The target is an ankyrin repeat-containing protein from the 50 kb inversion clade.

Target sequence: MNKNNTVQLKAAAEVGNIDFFYAVIQDDPYILECMDSIPFVETPLHVAASKGHLKFATEIMMLKPSFALKLNQQGFSPIHLAMQNDQTMMVYRFVNLNKDLVRVRGREGMTPLHFASQIGEVDLLAEFLFLCPESLST

Starting minibinder sequence: MESLKERLLRVFREFFEEFGEYDPALERGFELLERLFNGEASGEEVEEFERFLERNPRLFRRMRRARR

Predicted complex (target, then binder):
Amino acid sequence: MNKNNTVQLKAAAEVGNIDFFYAVIQDDPYILECMDSIPFVETPLHVAASKGHLKFATEIMMLKPSFALKLNQQGFSPIHLAMQNDQTMMVYRFVNLNKDLVRVRGREGMTPLHFASQIGEVDLLAEFLFLCPESLST
Amino acid sequence: MESLKERLLRVFREFFEEFGEYDPALERGFELLERLFNGEASGEEVEEFERFLERNPRLFRRMRRARR
Repeated sequence: MNKNNTVQLKAAAEVGNIDFFYAVIQDDPYILECMDSIPFVETPLHVAASKGHLKFATEIMMLKPSFALKLNQQGFSPIHLAMQNDQTMMVYRFVNLNKDLVRVRGREGMTPLHFASQIGEVDLLAEFLFLCPESLST
Repeated sequence: MESLKERLLRVFREFFEEFGEYDPALERGFELLERLFNGEASGEEVEEFERFLERNPRLFRRMRRARR
């Protein structure tokens, strides 16, 4: 994996430039798989989630869904970072795309439900607690 | 005007009152909900509340309706 290309992917995510992101992937086709193989890595999805780049994050979720489960070096998944950075629309986007993300475990077993409780966001907490996916209602 | 927190806690209390007898599991569930809303719940307590809701589908549905 070319470390310079990793920096470029994150730079694309910082500003939400999906065309630049795809250009880097075209030049280094295995970069996402290599990144996925690293435990505790900050992916472009982490960066986009922190910055609130909704369209960029949606593209990454479609291209490499496994990144939504990756923990960065601090033990946070992208949805945890979105919550930490007050990116409320990003949090709803993640849950709409994959309802199981409300229970993804981060550092110390902390979930997005736990984060919602910690910050006292009753609307988010109620949304996450009383979400009715088919798997929970059966 | 009643906040969402107040409404959800009220709906839970009403469910408990309709039960007609003391149920320690319902009392624990109410305590957990208060801790969640106050930012005091551990990750394990969040999971405990989720399991509690799975065992109490009538309450789950009432609280979901109250959320709307």

Every structure here, and every verdict on whether binding rises, falls or holds, is computed rather than measured.

## Design 1: A41H and E50Y

We begin with A41H and E50Y. The binder's Ala41, in a loop, grazes the target's Ser117, while Glu50, on helix 3, forms a salt bridge with the target's Arg103. With these substitutions, the binder is predicted to bind less readily. No reliable bound arrangement emerges, so we have no new contacts to inspect, though losing the salt bridge is a plausible cost. The starting sequence remains our baseline, the best design so far.

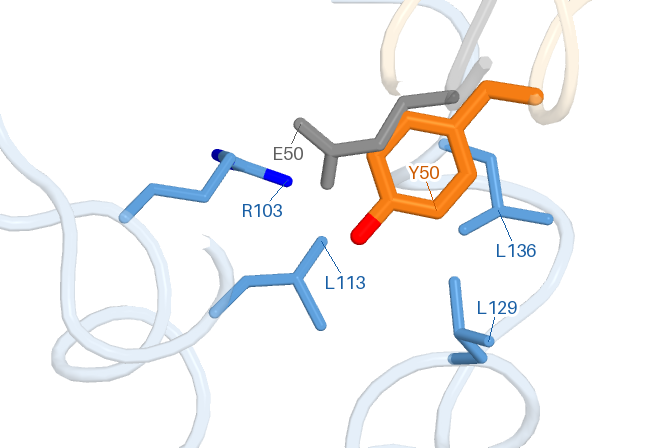
E50Y near the target's Arg103, Leu113, Leu129 and Leu136, with the old side chain gray, the new one orange and target residues blue. Throughout, dashed lines are the polar contacts of just the one model drawn; some don't hold up in repeat predictions, and the text doesn't count them.

## Design 2: L4E

L4E changes a helix 1 leucine that rests against the target's Ala126. The substitution is neutral for predicted affinity, and we keep the baseline. The glutamate still meets Ala126, although it sits near the target's negatively charged Asp123. This position apparently tolerates a charge.

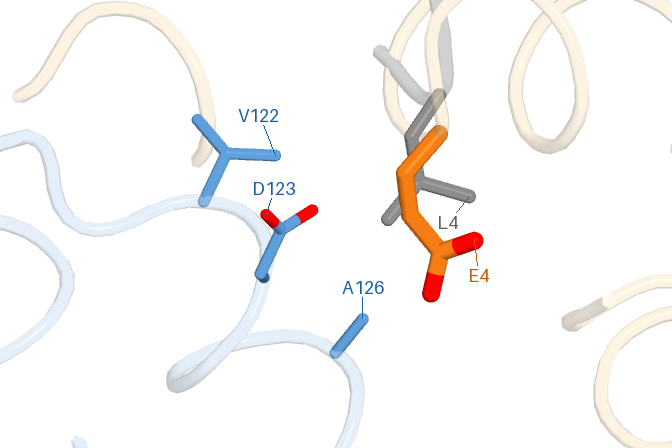
L4E beside the target's Val122, Asp123 and Ala126.

## Design 3: M63Q

On helix 4, Met63 lies against the target's Phe130. Introduced into this binder, M63Q is a major setback for predicted binding, and we leave it behind. The variant cannot be placed on the target with confidence. Glutamine is about as long as methionine but polar, which suggests that the aromatic ring needs a hydrophobic partner here.

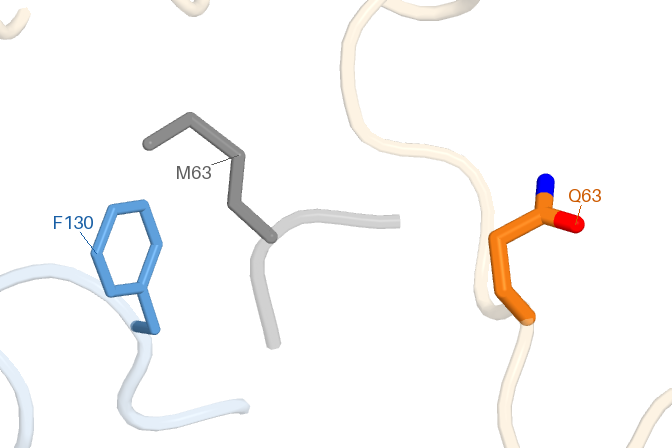
M63Q, laid onto the earlier design's pose, beside the target's Phe130.

## Design 4: L4A and E50H

L4A shortens the leucine touching the target's Ala126, and E50H replaces the glutamate paired with its Arg103. This variant's predicted affinity stays about level with the baseline, which we retain. Ala4 only brushes the target's Asp123 and Ala126. His50 hydrogen-bonds to Arg103 and leans on the target's Leu113, while the binder's Arg67 picks up contact with Phe130. The hydrogen bond may stand in for the salt bridge.

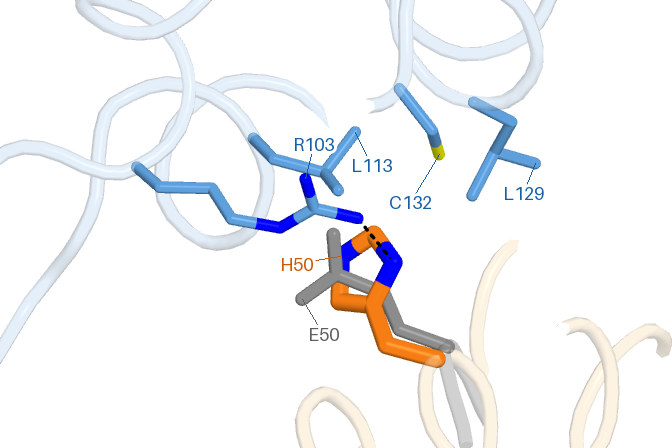
E50H among the target's Arg103, Leu113, Leu129 and Cys132.

## Design 5: L36M

Now to helix 2 and L36M, where the leucine only just reaches the target's Ser117, Leu125 and Leu129. Carrying methionine, the binder is expected to bind more readily. Met36 settles against Leu125 and Leu129, probably because its longer, flexible chain covers a distance that branched leucine cannot. This becomes our baseline.

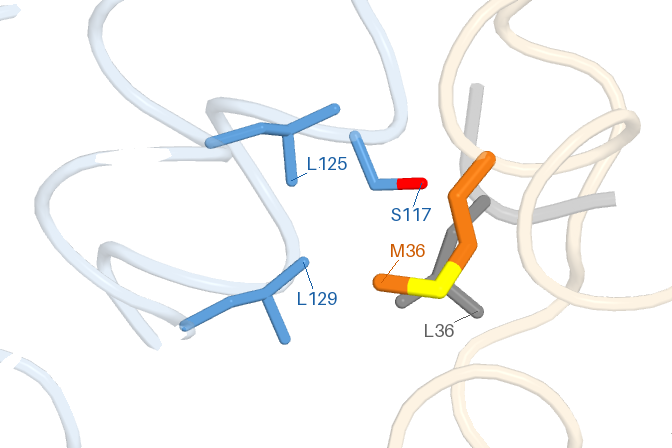
L36M facing the target's Ser117, Leu125 and Leu129.

## Design 6: G39Y

G39Y replaces a loop glycine that skims the target's Ser117, Gln118 and Gly120. The substitution sharply reduces predicted affinity and is dropped. There is no dependable model of the complex. The ring may be too bulky for this spot, or the loop may need glycine's backbone freedom.

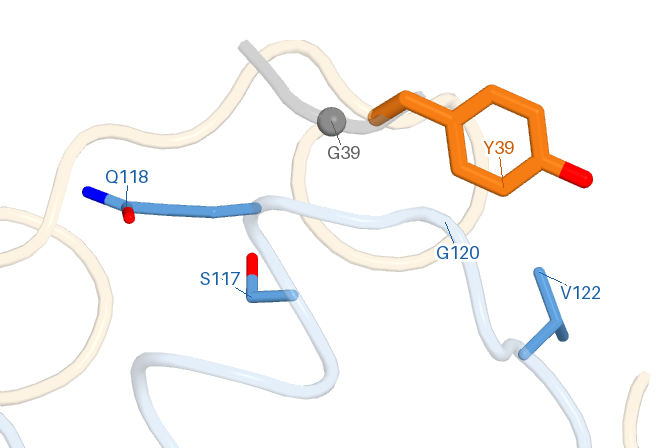
G39Y near the target's Ser117, Gln118, Gly120 and Val122.

## Design 7: E50R and R61V

In the baseline, Glu50 pairs with the target's Arg103 and touches its Leu113, while Arg61, on helix 4, has glancing contact with its Thr138. Introduced together, E50R and R61V are a large setback for computed binding, so the baseline stands. The binder's placement is uncertain. Repulsion between Arg50 and Arg103 is a natural suspect, but we cannot exclude R61V.

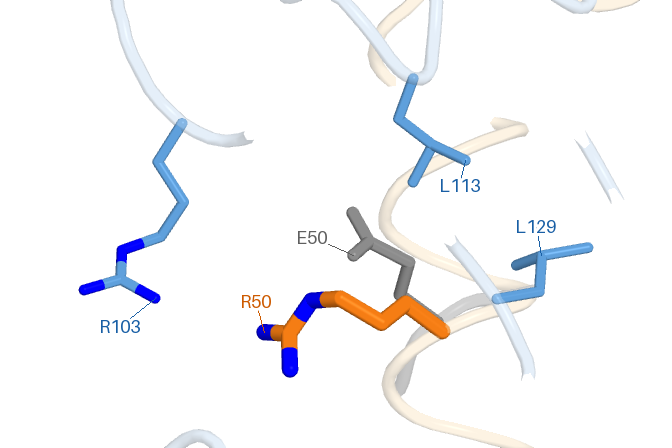
E50R with the target's Arg103, Leu113 and Leu129.

## Design 8: L8W and E50W

L8W and E50W bring in two tryptophans. Leu8, on helix 1, lightly touches the target's Ala126 and Phe130, and Glu50 holds the bridge to its Arg103. The variant's predicted affinity sinks far below the baseline, and neither substitution stays. No convincing complex results; crowding by either ring and the missing charge pair could each contribute.

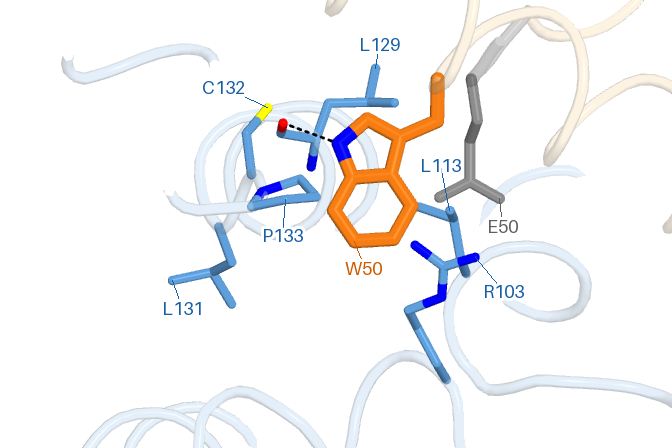
E50W amid target residues including Arg103, Leu113 and Leu129.

## Design 9: L8D

L8D alone changes that same leucine at the fringe of the target's Ala126 and Phe130. The binder is now predicted to bind far less readily, so leucine stays. We get no trustworthy placement, and such faint original contacts do not explain the loss. Perhaps Leu8 supports the binder's own core, where aspartate would be costly to bury.

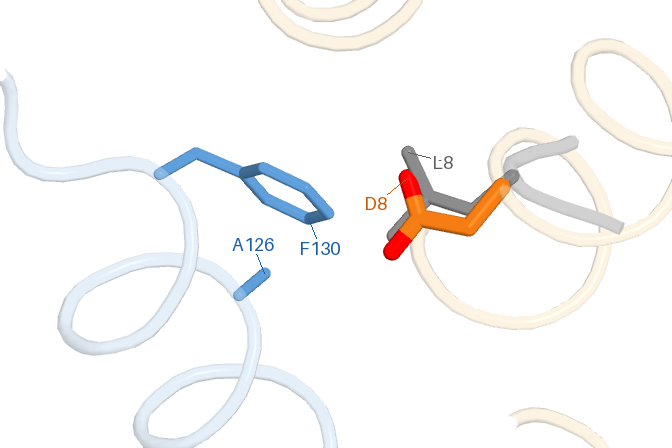
L8D, superimposed on the earlier design's pose, near the target's Ala126 and Phe130.

## Design 10: E47D and R67S

Next come E47D and R67S. Glu47, on helix 3, forms a salt bridge with the target's Arg105 and a hydrogen bond with its His114. Arg67, on helix 4, pairs with the target's Glu127 and lies along Ala126 and Phe130. The substitutions greatly enhance predicted affinity, and both enter the baseline.

Asp47 keeps the bond to His114 and Ser67 still touches Phe130, but both salt bridges are gone. The binder's Phe60 shifts from the target's Cys132 to Pro133, its Gly43 loses a backbone hydrogen bond to His114, and its Glu50 and Glu54 come near the target's like-charged Glu134. These contacts do not explain the gain, and we cannot credit either substitution alone.

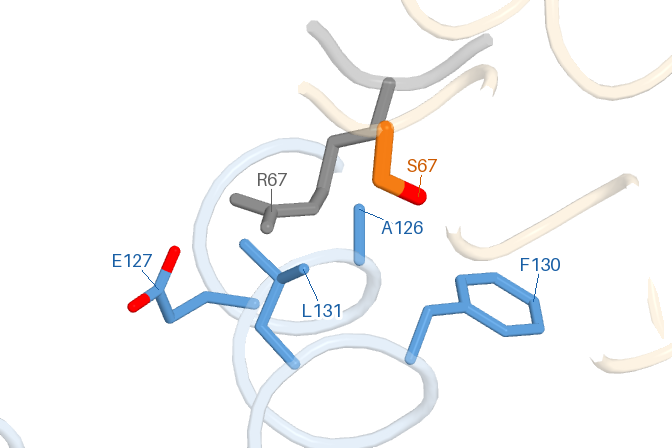
R67S alongside the target's Ala126, Glu127, Phe130 and Leu131.

## Design 11: E50F and M63I

Glu50 still engages the target's Arg103 and Leu113, and Met63 its Phe130. Introduced into this baseline, E50F and M63I are a severe setback for predicted binding and are discarded. The bound geometry is unresolved. Phenylalanine cannot hydrogen-bond to Arg103 through its side chain, and branched isoleucine may fit Phe130 less well than methionine; either could matter.

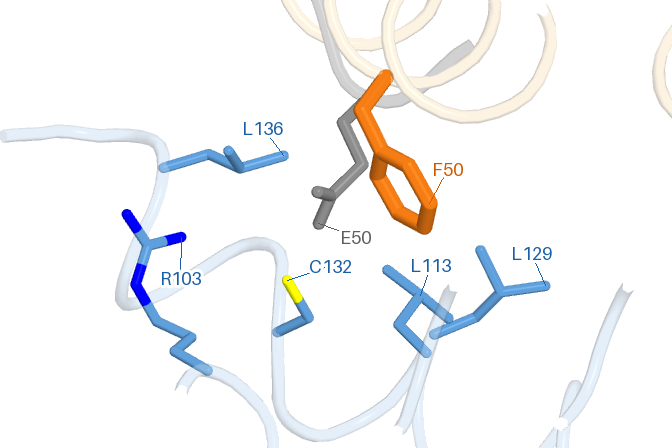
E50F near the target's Arg103, Leu113, Leu129, Cys132 and Leu136.

## Design 12: L4H and E50L

L4H changes a leucine that now contacts the target's Val122 and Asp123, while E50L replaces the partner of its Arg103. The variant's computed affinity falls far below the baseline, which we keep. His4 meets the target's Ala126, and Leu50 retains contact with Leu113 but loses Arg103. Other contacts rearrange, with the binder's Val46 leaving Leu113 and its Leu33 and Phe49 reaching Phe130. Since position 4 tolerates other changes, the lost polar link is the likelier cause.

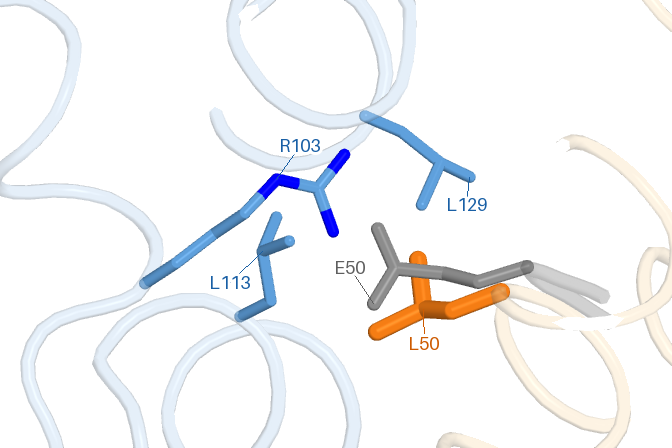
E50L beside the target's Arg103, Leu113 and Leu129.

## Design 13: G43M and F60M

G43M and F60M bring in two methionines. Gly43, on helix 3, scarcely reaches the target's His114, and Phe60, on helix 4, sits against its Phe130 and Pro133. With this pair, the binder is predicted to bind more readily, giving us a new baseline. Met43 spreads over the target's Gly109, Met110 and His114, while Met60 keeps only Phe130. The added surface at position 43 is an appealing explanation, though neither substitution is tested alone.

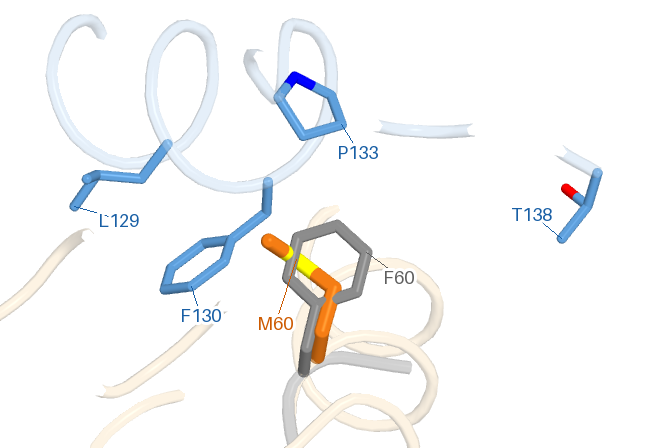
F60M among the target's Leu129, Phe130, Pro133 and Thr138.

## Design 14: G39Q and F49N

G39Q alters the loop glycine that skirts target residues Ser117 to Gly120, and F49N replaces a helix 3 ring resting on the target's Leu129. The substitutions reduce predicted affinity and are not kept. Gln39 hydrogen-bonds to the backbone of the target's Gln118 and contacts Ile119 and Gly120, but Asn49 hardly reaches Leu129. The binder's Glu50 also loses Leu113, and its Arg64 loses Phe130. Weaker hydrophobic packing may outweigh the new loop contacts, or losing glycine may itself carry a cost.

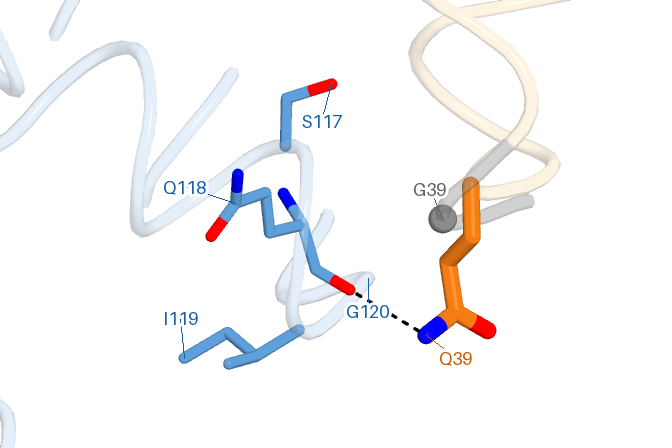
G39Q along the target's Ser117, Gln118, Ile119 and Gly120.

## Design 15: M36L and E54H

Met36 nestles against the target's Ser117, Leu125 and Leu129, while Glu54, on helix 3, sits near its Glu134. Introduced together, M36L and E54H are a setback for modelled binding, and the baseline holds. His54 trades a like-charge pairing for a hydrogen bond to Glu134, but Leu36 makes only marginal contact. That mirrors design 5 and points to the loss of methionine as the likely cause.

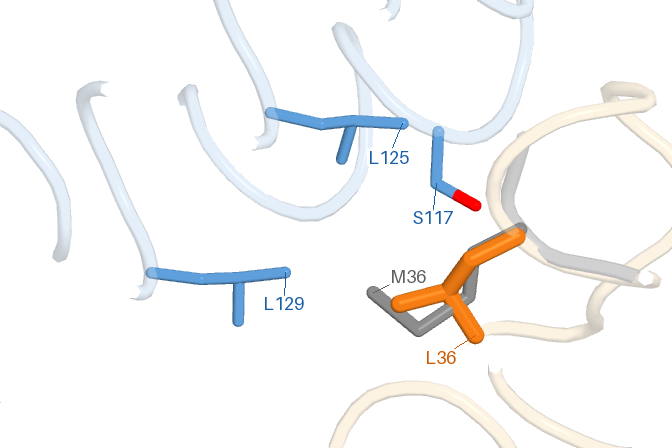
M36L opposite the target's Ser117, Leu125 and Leu129.

## Design 16: F37Q and D47S

F37Q replaces a helix 2 ring lying on the target's Val122 and Leu125, and D47S changes the aspartate bonded to its His114. The variant's affinity is expected to sink below the baseline, so we set it aside. Gln37 keeps Val122 but loses Leu125, and Ser47 no longer makes the hydrogen bond. Either loss could account for the decline, despite some contacts gained elsewhere.

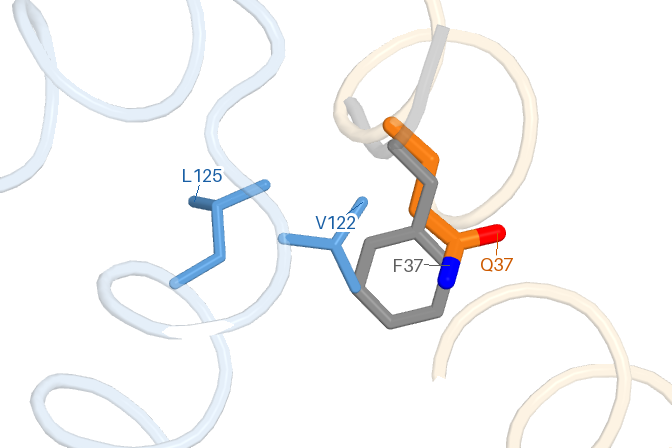
F37Q next to the target's Val122 and Leu125.

## Design 17: M43N and V46L

M43N and V46L lie about a turn apart on helix 3. Met43 covers the target's Gly109, Met110 and His114, and Val46 touches its Leu113 and His114. So altered, the binder is predicted to bind much less readily, and neither change is retained. Asn43 hydrogen-bonds to the target's Gln118 but gives up Gly109 and Met110. Leu46 keeps valine's partners, while the binder's Met36 loses Ser117 and Leu125. The pair may shift how the binder sits, loosening its packing nearby.

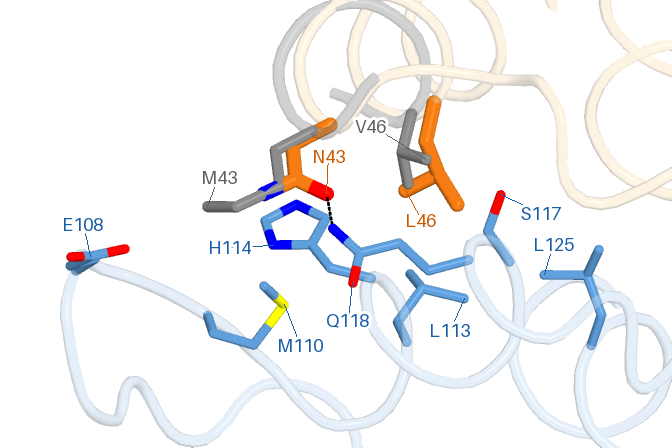
M43N and V46L with target residues including Met110, Leu113, His114 and Gln118.

## Design 18: D47L and L53R

D47L and L53R also sit on helix 3, where Asp47 bonds to the target's His114 and Leu53 rests on its Phe130. The substitutions strongly reduce predicted affinity, leaving the baseline unchanged. Leu47 merely brushes the target's His114 and Leu136. Arg53 contacts the target's Leu129 and forms a salt bridge with Glu134, but it leaves Phe130 and approaches the positive Arg103. The new bridge probably cannot repay that repulsion and the lost contacts.

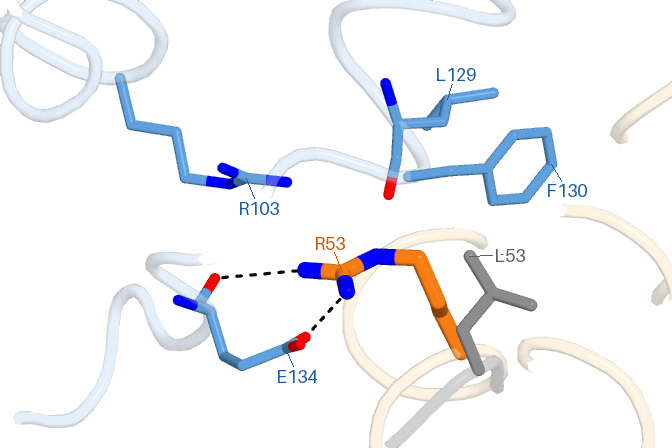
L53R among the target's Arg103, Leu129, Phe130 and Glu134.

## What this target wants

Our best binder overall is design 13, which carries L36M, G43M, E47D, F60M and R67S. Its predicted binding is far better than that of the starting design, and its interface is modelled with confidence.

Final sequence: MESLKERLLRVFREFFEEFGEYDPALERGFELLERMFNGEASMEEVDEFERFLERNPRLMRRMRRASR

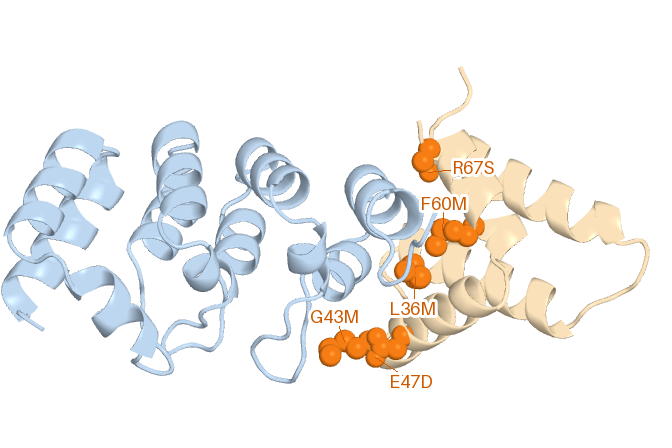
The whole final complex, with the target pale blue, the binder pale orange and side chains that differ from the start as orange spheres.

The predictions favor a broad hydrophobic face on the binder. Met36, Phe37 and Phe49 cover the target's Val122, Leu125 and Leu129, and methionine over leucine at position 36 is the one gain we can assign to a single substitution. Leu53, Met60 and Met63 gather around the target's Phe130, while Met43 and Val46 extend the interface over its Met110, Leu113 and His114.

They also favor specific polar partners: aspartate at binder position 47 for the target's His114, and glutamate at position 50 for its Arg103, with histidine an apparently workable alternative at 50. Designs with tyrosine, phenylalanine, tryptophan, leucine or arginine there all fare worse, although each carries a second substitution. Binder position 4 looks more forgiving, and a small serine suffices at 67.

Finally, the predictions favor keeping the binder's Gly39 and Leu8, however slight their contacts, and avoiding polar replacements on the hydrophobic face, most clearly at Met63. In these designs, a new hydrogen bond or salt bridge does not appear to make up for lost hydrophobic packing.